Substitutions in a nanobody against a phage connector protein

The target was the phage gp6-like head-tail connector protein from Bacillota, possibly a single domain of it.

Target sequence: MDQELVSRIAATAKSDLQLPDEQLPTIERYVKRAISRILVFCGREDFPPPLEDVAAQIVEDMLRADQVAPSENDVASVTRGDTSISYRDKANSLKETVAFVKNYESQLIPFKRMKLPKDCPP

Starting nanobody, numbered sequentially along the chain: QVQLQESGGGLVQPGGSLRLSCAASGSTSSILLVGWYRQVPGKERELVATISRSGSTYFADSARGRFTISRGNAKNTVYLQMNNLKPEDTAVYYCWSTNRYRPPEETWGQGTQVTVSS

All structures and binding effects described here were computed, and none was measured.

The first design made the substitution Ser54→Ala in CDR2, where the serine hydrogen-bonded to target Asp53 through both side chain and backbone. Versus the starting design, the variant was predicted to be the weaker binder. It had no reliable pose, but the likely cost was the hydroxyl that served the target's carboxylate.

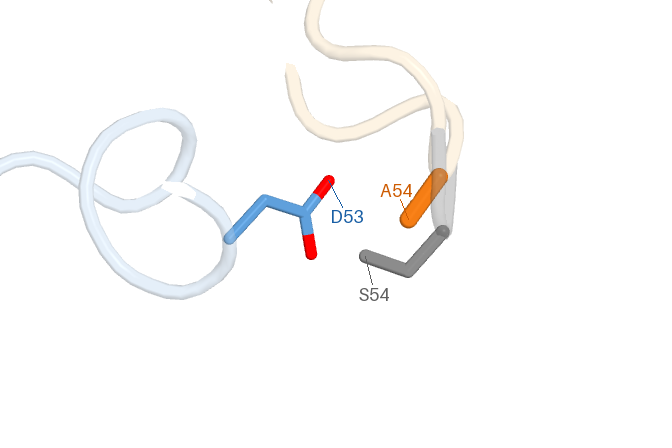
Ser54→Ala beside target Asp53, with the old side chain gray, the new one orange and target residues blue, as in all the close-ups. Each close-up shows one of several predicted models, with close polar atoms joined by dashes; the description keeps to bonds found in a majority of the models.

Leu33→Trp altered a CDR1 residue that lay against target Pro50 and Val54. This weakened predicted affinity greatly. The complex could not be modelled with confidence, and the indole was perhaps too large for a hydrophobic spot that accommodated leucine.

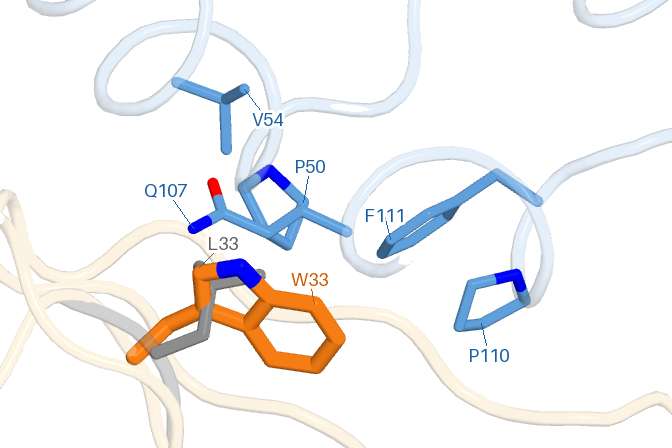
Leu33→Trp laid onto the earlier pose, with target Pro50, Val54 and Phe111.

In CDR3, Pro103 had no lasting contact with the target. Introducing Pro103→Met gave an improvement in predicted binding. Methionine reached target Asn103, and binder Leu33 traded target Pro50 for Gln107 and Phe111, although the salt bridges from binder Arg100 to target Asp16 and from binder Arg102 to target Asp61 were lost. A longer side chain and a freer backbone probably let the loop settle differently. This became the best design so far and the basis for what followed.

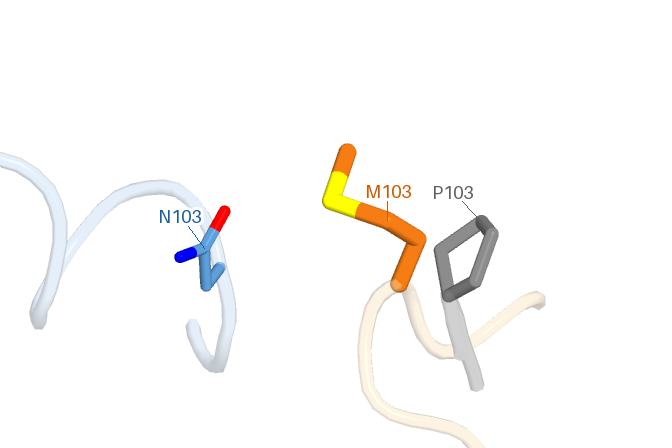
Pro103→Met with target Asn103.

The binder was next changed by Leu32→Phe in CDR1, where leucine touched target Val54 and Gln107. What followed was a large impairment of computed binding. No dependable pose emerged. As at position 33, a rigid aromatic ring may not have fitted where leucine did.

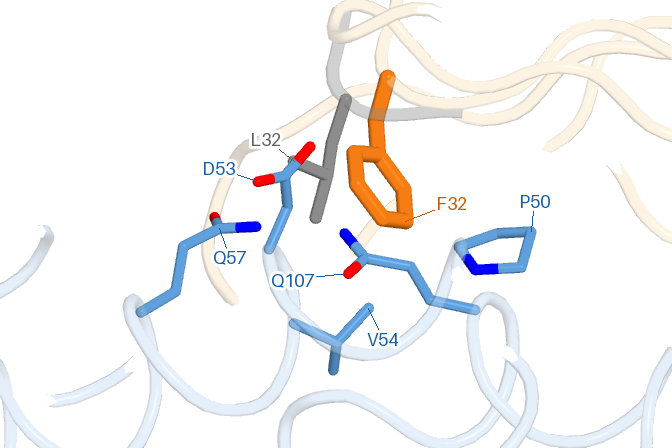
Leu32→Phe with target Val54, Gln57 and Gln107.

Arg102→Thr replaced a CDR3 residue that rested against target Asp61. This form was predicted to perform far worse than the best design so far. Threonine made no persistent contact, both CDR1 leucines lost contacts, and binder Thr98 lost its hydrogen bond to target Ser106. Removing a long, positive side chain near an acidic residue seemed to disturb the wider interface.

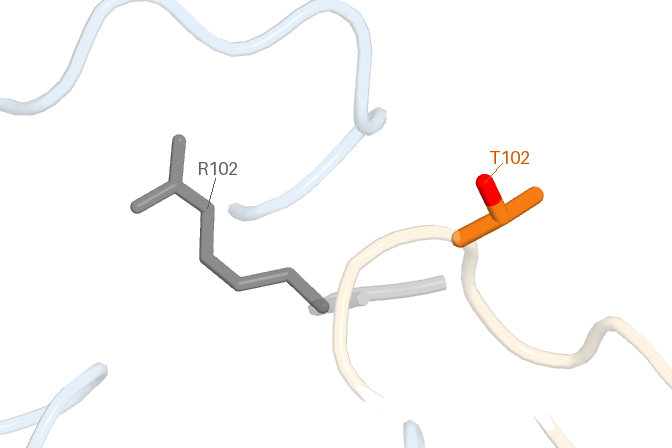
Arg102→Thr, with the old binder laid onto the new pose and no target residue near enough to draw.

Tyr58→Arg changed a CDR2 residue that hydrogen-bonded to target Arg44 and lay against it and Pro48, Pro50 and Phe111. Versus the best design so far, the variant was probably much the weaker binder in the predictions. Its placement was uncertain. Arginine presumably gave up a ring well suited to prolines and phenylalanine while bringing positive charge close to target Arg44.

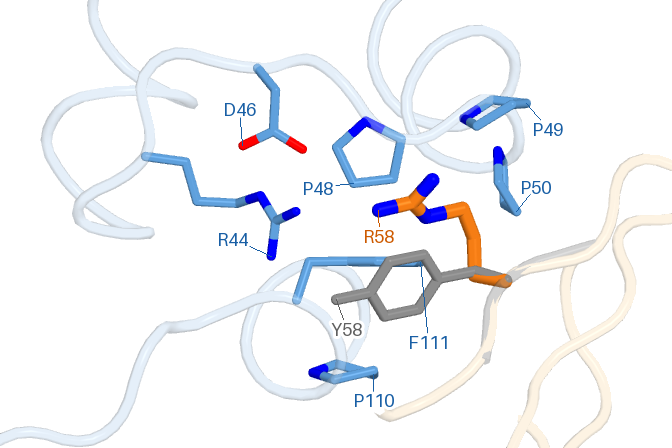
Tyr58→Arg laid onto the earlier pose, with target Arg44, Pro48, Pro50 and Phe111.

Met103→Tyr revisited the CDR3 residue touching target Asn103. It left predicted affinity about as it was. Tyrosine kept that contact and added a hydrogen bond between the two backbones, suggesting that the position had room for different large side chains. Methionine was retained.

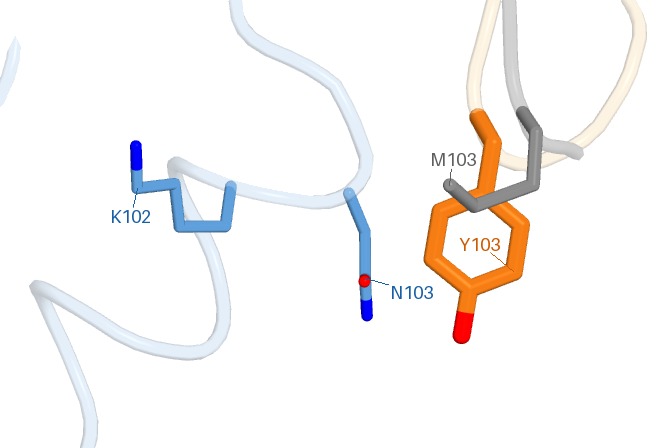
Met103→Tyr with target Lys102 and Asn103.

Introducing Arg102→Lys, again at the binder residue beside target Asp61, gave no real shift in predicted binding. Lysine lay against target Phe100 instead. Length and positive charge may therefore have mattered more than the particular contact with the aspartate. The binder kept its arginine.

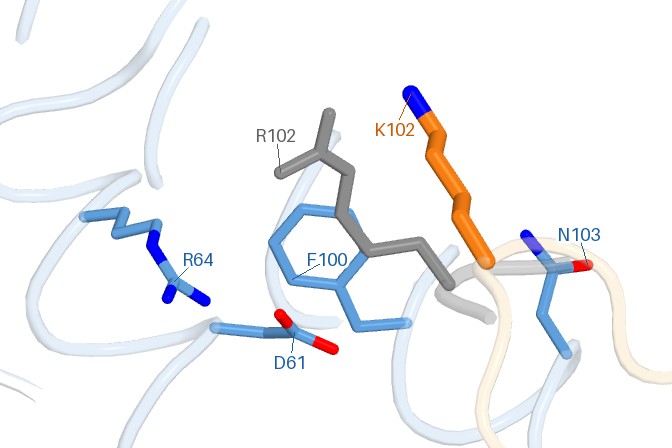
Arg102→Lys with target Asp61, Arg64 and Phe100.

The binder was then changed by Arg100→Tyr, at a CDR3 residue that leaned on target Gln57. A large impairment of predicted binding followed. With no trustworthy pose the cause was unclear, but tyrosine lacked the flexibility and charge that may have suited this polar, rather acidic surface.

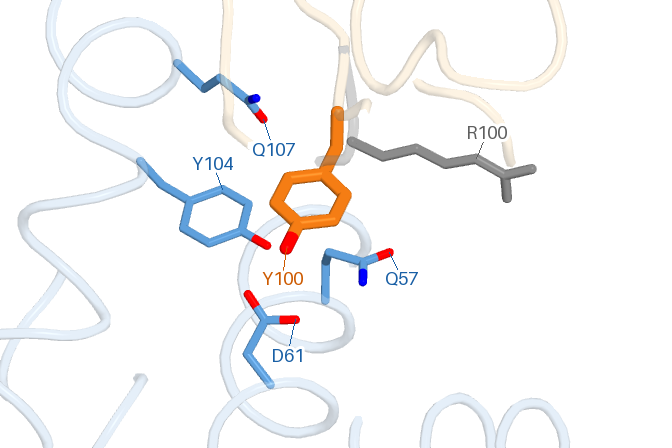
Arg100→Tyr with target Gln57, Asp61 and Tyr104.

Ser54→Thr returned to the CDR2 serine that hydrogen-bonded to target Asp53. This form was expected to bind worse than the best design so far. Threonine touched the aspartate and kept the side-chain hydrogen bond but lost the backbone one, even as binder Arg53 gained a salt bridge to target Asp16. Taken with the alanine result, this suggested a need for a hydroxyl without an extra methyl group.

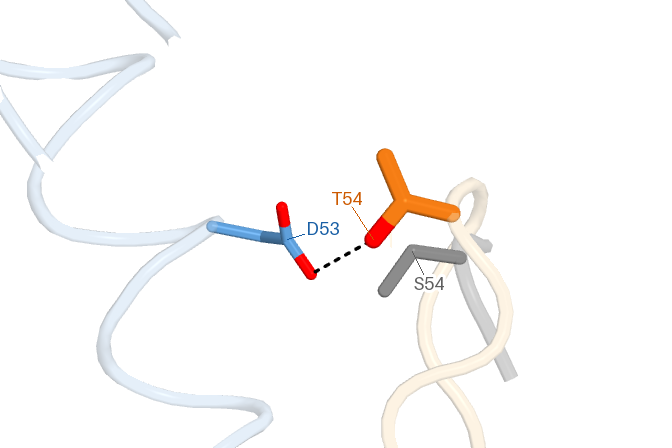
Ser54→Thr with target Asp53.

Arg100→Asp reversed the charge of the binder residue next to target Gln57. Versus the best design so far, it was predicted to be a far weaker binder. Aspartate only grazed target Gln57, Tyr104 and Gln107, and binder Thr98 and Glu106 both lost hold of target Ser106, though some contacts formed elsewhere. As with tyrosine, the long, positive side chain was probably missed, and a negative charge may also have been unwelcome near target Asp61.

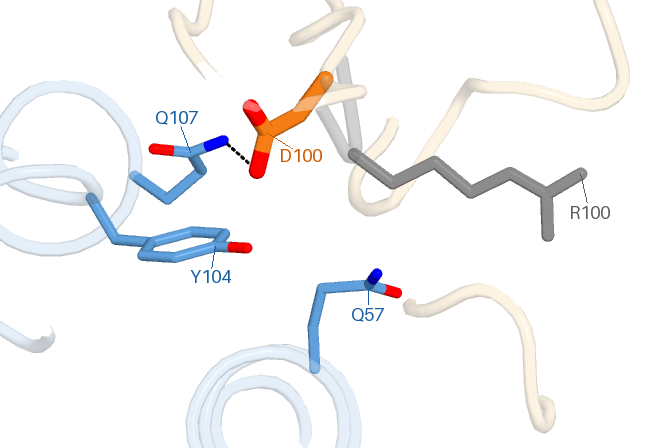
Arg100→Asp with target Gln57, Tyr104 and Gln107.

Arg102→Gly removed the binder side chain that met target Asp61. This weakened computed affinity. Glycine had no stable contact, and the hydrogen bond from binder Thr98 to target Ser106 disappeared. That fitted a preference for a long, positive residue, although the contacts did not clearly explain why threonine had cost more.

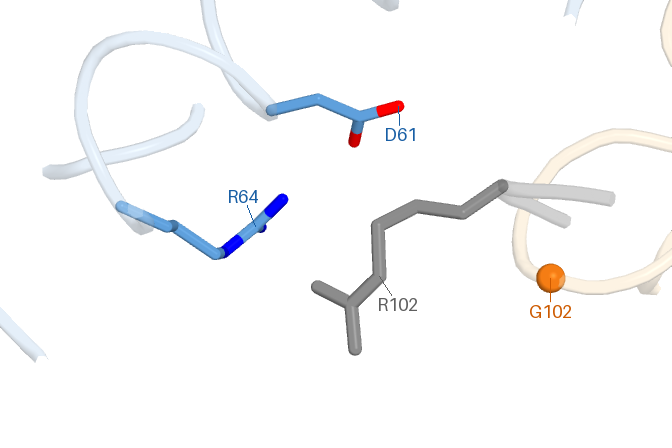
Arg102→Gly with target Asp61 and Arg64.

In CDR2, Ser52 sat against target Pro50 and Asp53 and hydrogen-bonded to the latter. Introducing Ser52→Lys gave a steep decline in predicted binding. The pose was unresolved. Although lysine can pair with aspartate, it was probably too long for a place so close to the target helix.

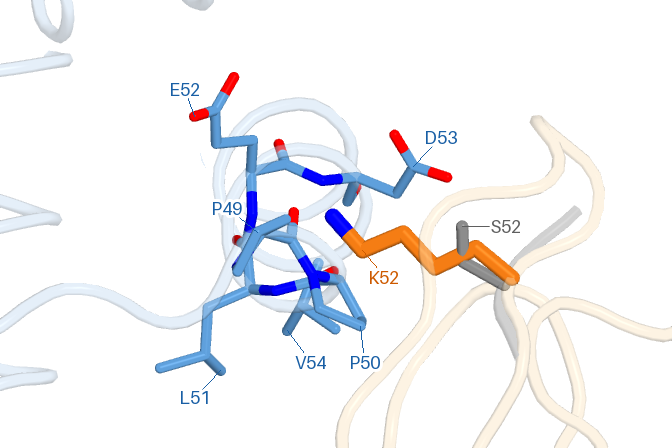
Ser52→Lys laid onto the earlier pose, with target Pro50, Glu52 and Asp53.

The next design carried Thr98→Tyr in CDR3, where threonine hydrogen-bonded to target Ser106 and touched Gln107. The result was a severe impairment of modelled binding. No convincing pose was found. Tyrosine also has a hydroxyl, but carries it on a bulky ring, probably too far out to serve the same partner.

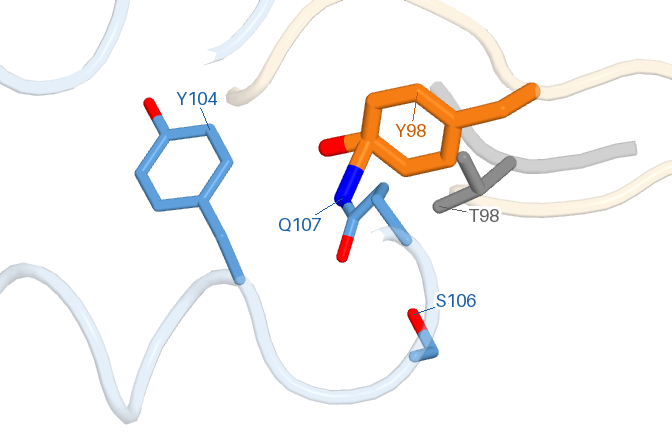
Thr98→Tyr with target Tyr104, Ser106 and Gln107.

Thr50→Ile altered a CDR2 residue that only brushed target Pro50, Pro110 and Phe111. This form was predicted to perform better than the best design so far. Isoleucine made firm contact with those same residues, while binder Leu33 let go of Phe111. A slightly larger, fully nonpolar side chain likely filled this hydrophobic patch more completely. The substitution was carried forward alongside Pro103→Met.

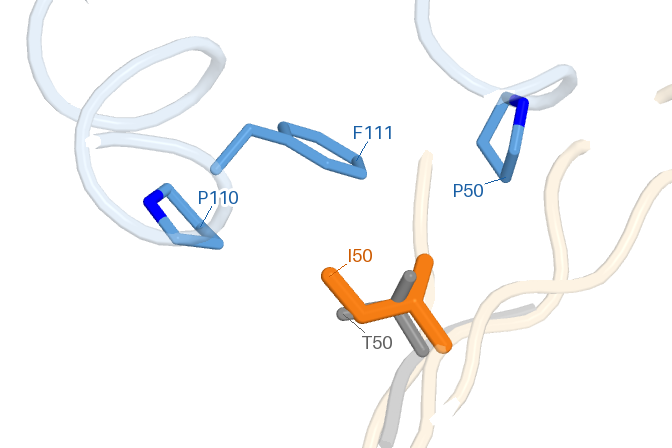
Thr50→Ile with target Pro50, Pro110 and Phe111.

Thr98→Leu changed the binder threonine that met target Ser106 and Gln107. Versus the best design so far, the variant was computed to be the weaker binder. Leucine still touched Gln107 but could not hydrogen-bond to Ser106, and binder Ile50 lost target Pro110, although binder Arg102 regained its salt bridge to target Asp61. Both substitutions at position 98 pointed to a need for a small polar residue.

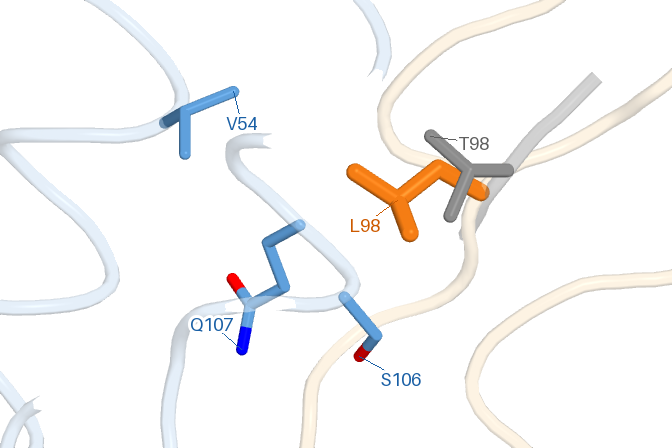
Thr98→Leu with target Val54, Ser106 and Gln107.

Pro104→Thr replaced a CDR3 proline lying against target Asn103, Tyr104 and Gln107. It improved predicted affinity. The pose shifted, with threonine touching target Asn103 and hydrogen-bonding through its backbone to Ser106. Binder Met103 left target Asn103, binder Thr98 gained a hydrogen bond to target Gln107, and the backbone of binder Arg53 gained one to target Asp53. Unlike proline, threonine has a backbone NH and more freedom to turn, which may have allowed this rearrangement. It joined the best design so far.

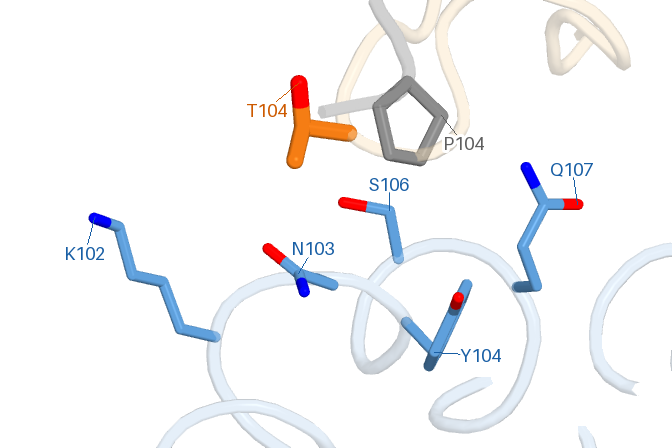
Pro104→Thr with target Asn103, Tyr104, Ser106 and Gln107.

Introducing Ser52→Gln, at the CDR2 serine that touched target Pro50 and hydrogen-bonded to Asp53, gave a large decline in predicted binding. Glutamine still touched both but bonded to the aspartate's backbone, and binder Arg53 and Ser54 lost their backbone hydrogen bonds to that residue. As with lysine, extra length probably kept the loop from sitting closely.

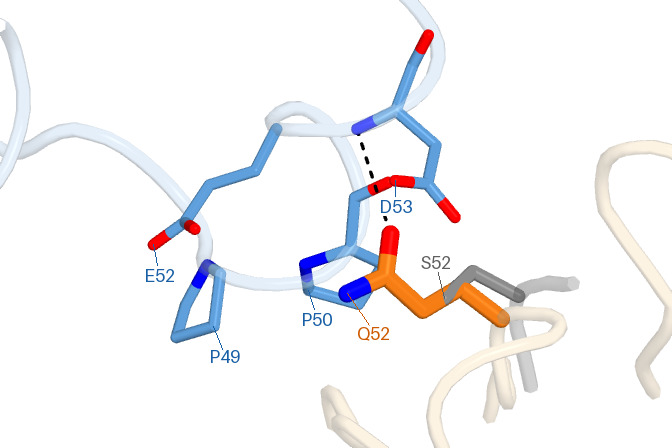
Ser52→Gln with target Pro50, Glu52 and Asp53.

The binder was also changed by Thr57→Asp, at a CDR2 residue that skimmed target Pro49 and Pro50. There was essentially no net effect on predicted binding. Aspartate made equally light contact, so the position probably contributed little, and threonine stayed.

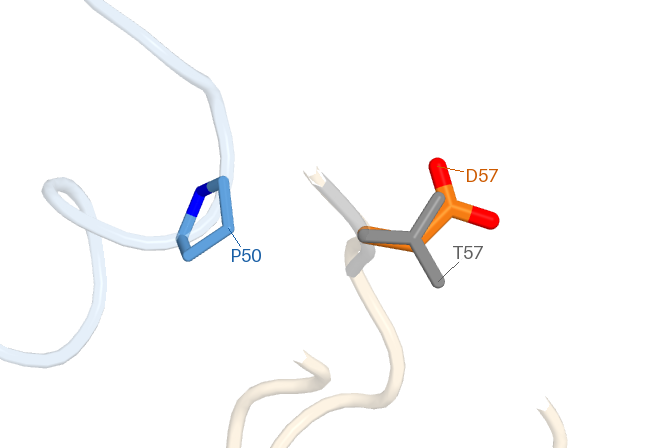
Thr57→Asp with target Pro50.

The best design overall was Thr50→Ile/Pro103→Met/Pro104→Thr, predicted to bind far better than the starting nanobody and with a confidently modelled interface.

Final sequence: QVQLQESGGGLVQPGGSLRLSCAASGSTSSILLVGWYRQVPGKERELVAIISRSGSTYFADSARGRFTISRGNAKNTVYLQMNNLKPEDTAVYYCWSTNRYRMTEETWGQGTQVTVSS

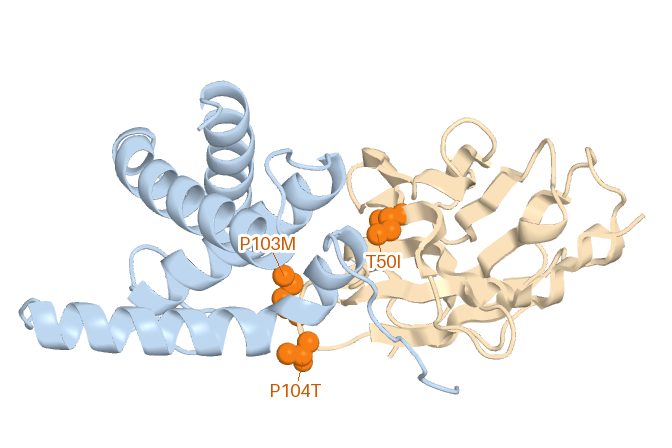
The whole final complex, with the target pale blue, the binder pale orange and the side chains that differ from the start as orange spheres.

The predictions favored a binder that covered the target's hydrophobic patch of Pro50, Val54, Pro110 and Phe111 with well-sized side chains: leucines at binder positions 32 and 33, isoleucine at 50 and tyrosine at 58, which also hydrogen-bonded to target Arg44. Binder Leu47 and Trp96 added contact with target Pro110 but were never varied. Target Asp53 was best served by small serines at binder positions 52 and 54, supported by backbone hydrogen bonds from CDR2.

Along target Asn103 to Gln107, the predictions favored a small polar threonine at binder position 98 and the replacement of both CDR3 prolines, with threonine at 104 and methionine at 103. That methionine ended up against target Gln57, Tyr104 and Gln107, and tyrosine had done about as well there before the pose shifted. Long, positive side chains were preferred at binder positions 100 and 102, even though neither formed a salt bridge in the final model. The predictions argued against aromatic rings at binder positions 32, 33, 98 and 100, long side chains at 52, positive charge at 58, and short or acidic residues in place of the CDR3 arginines.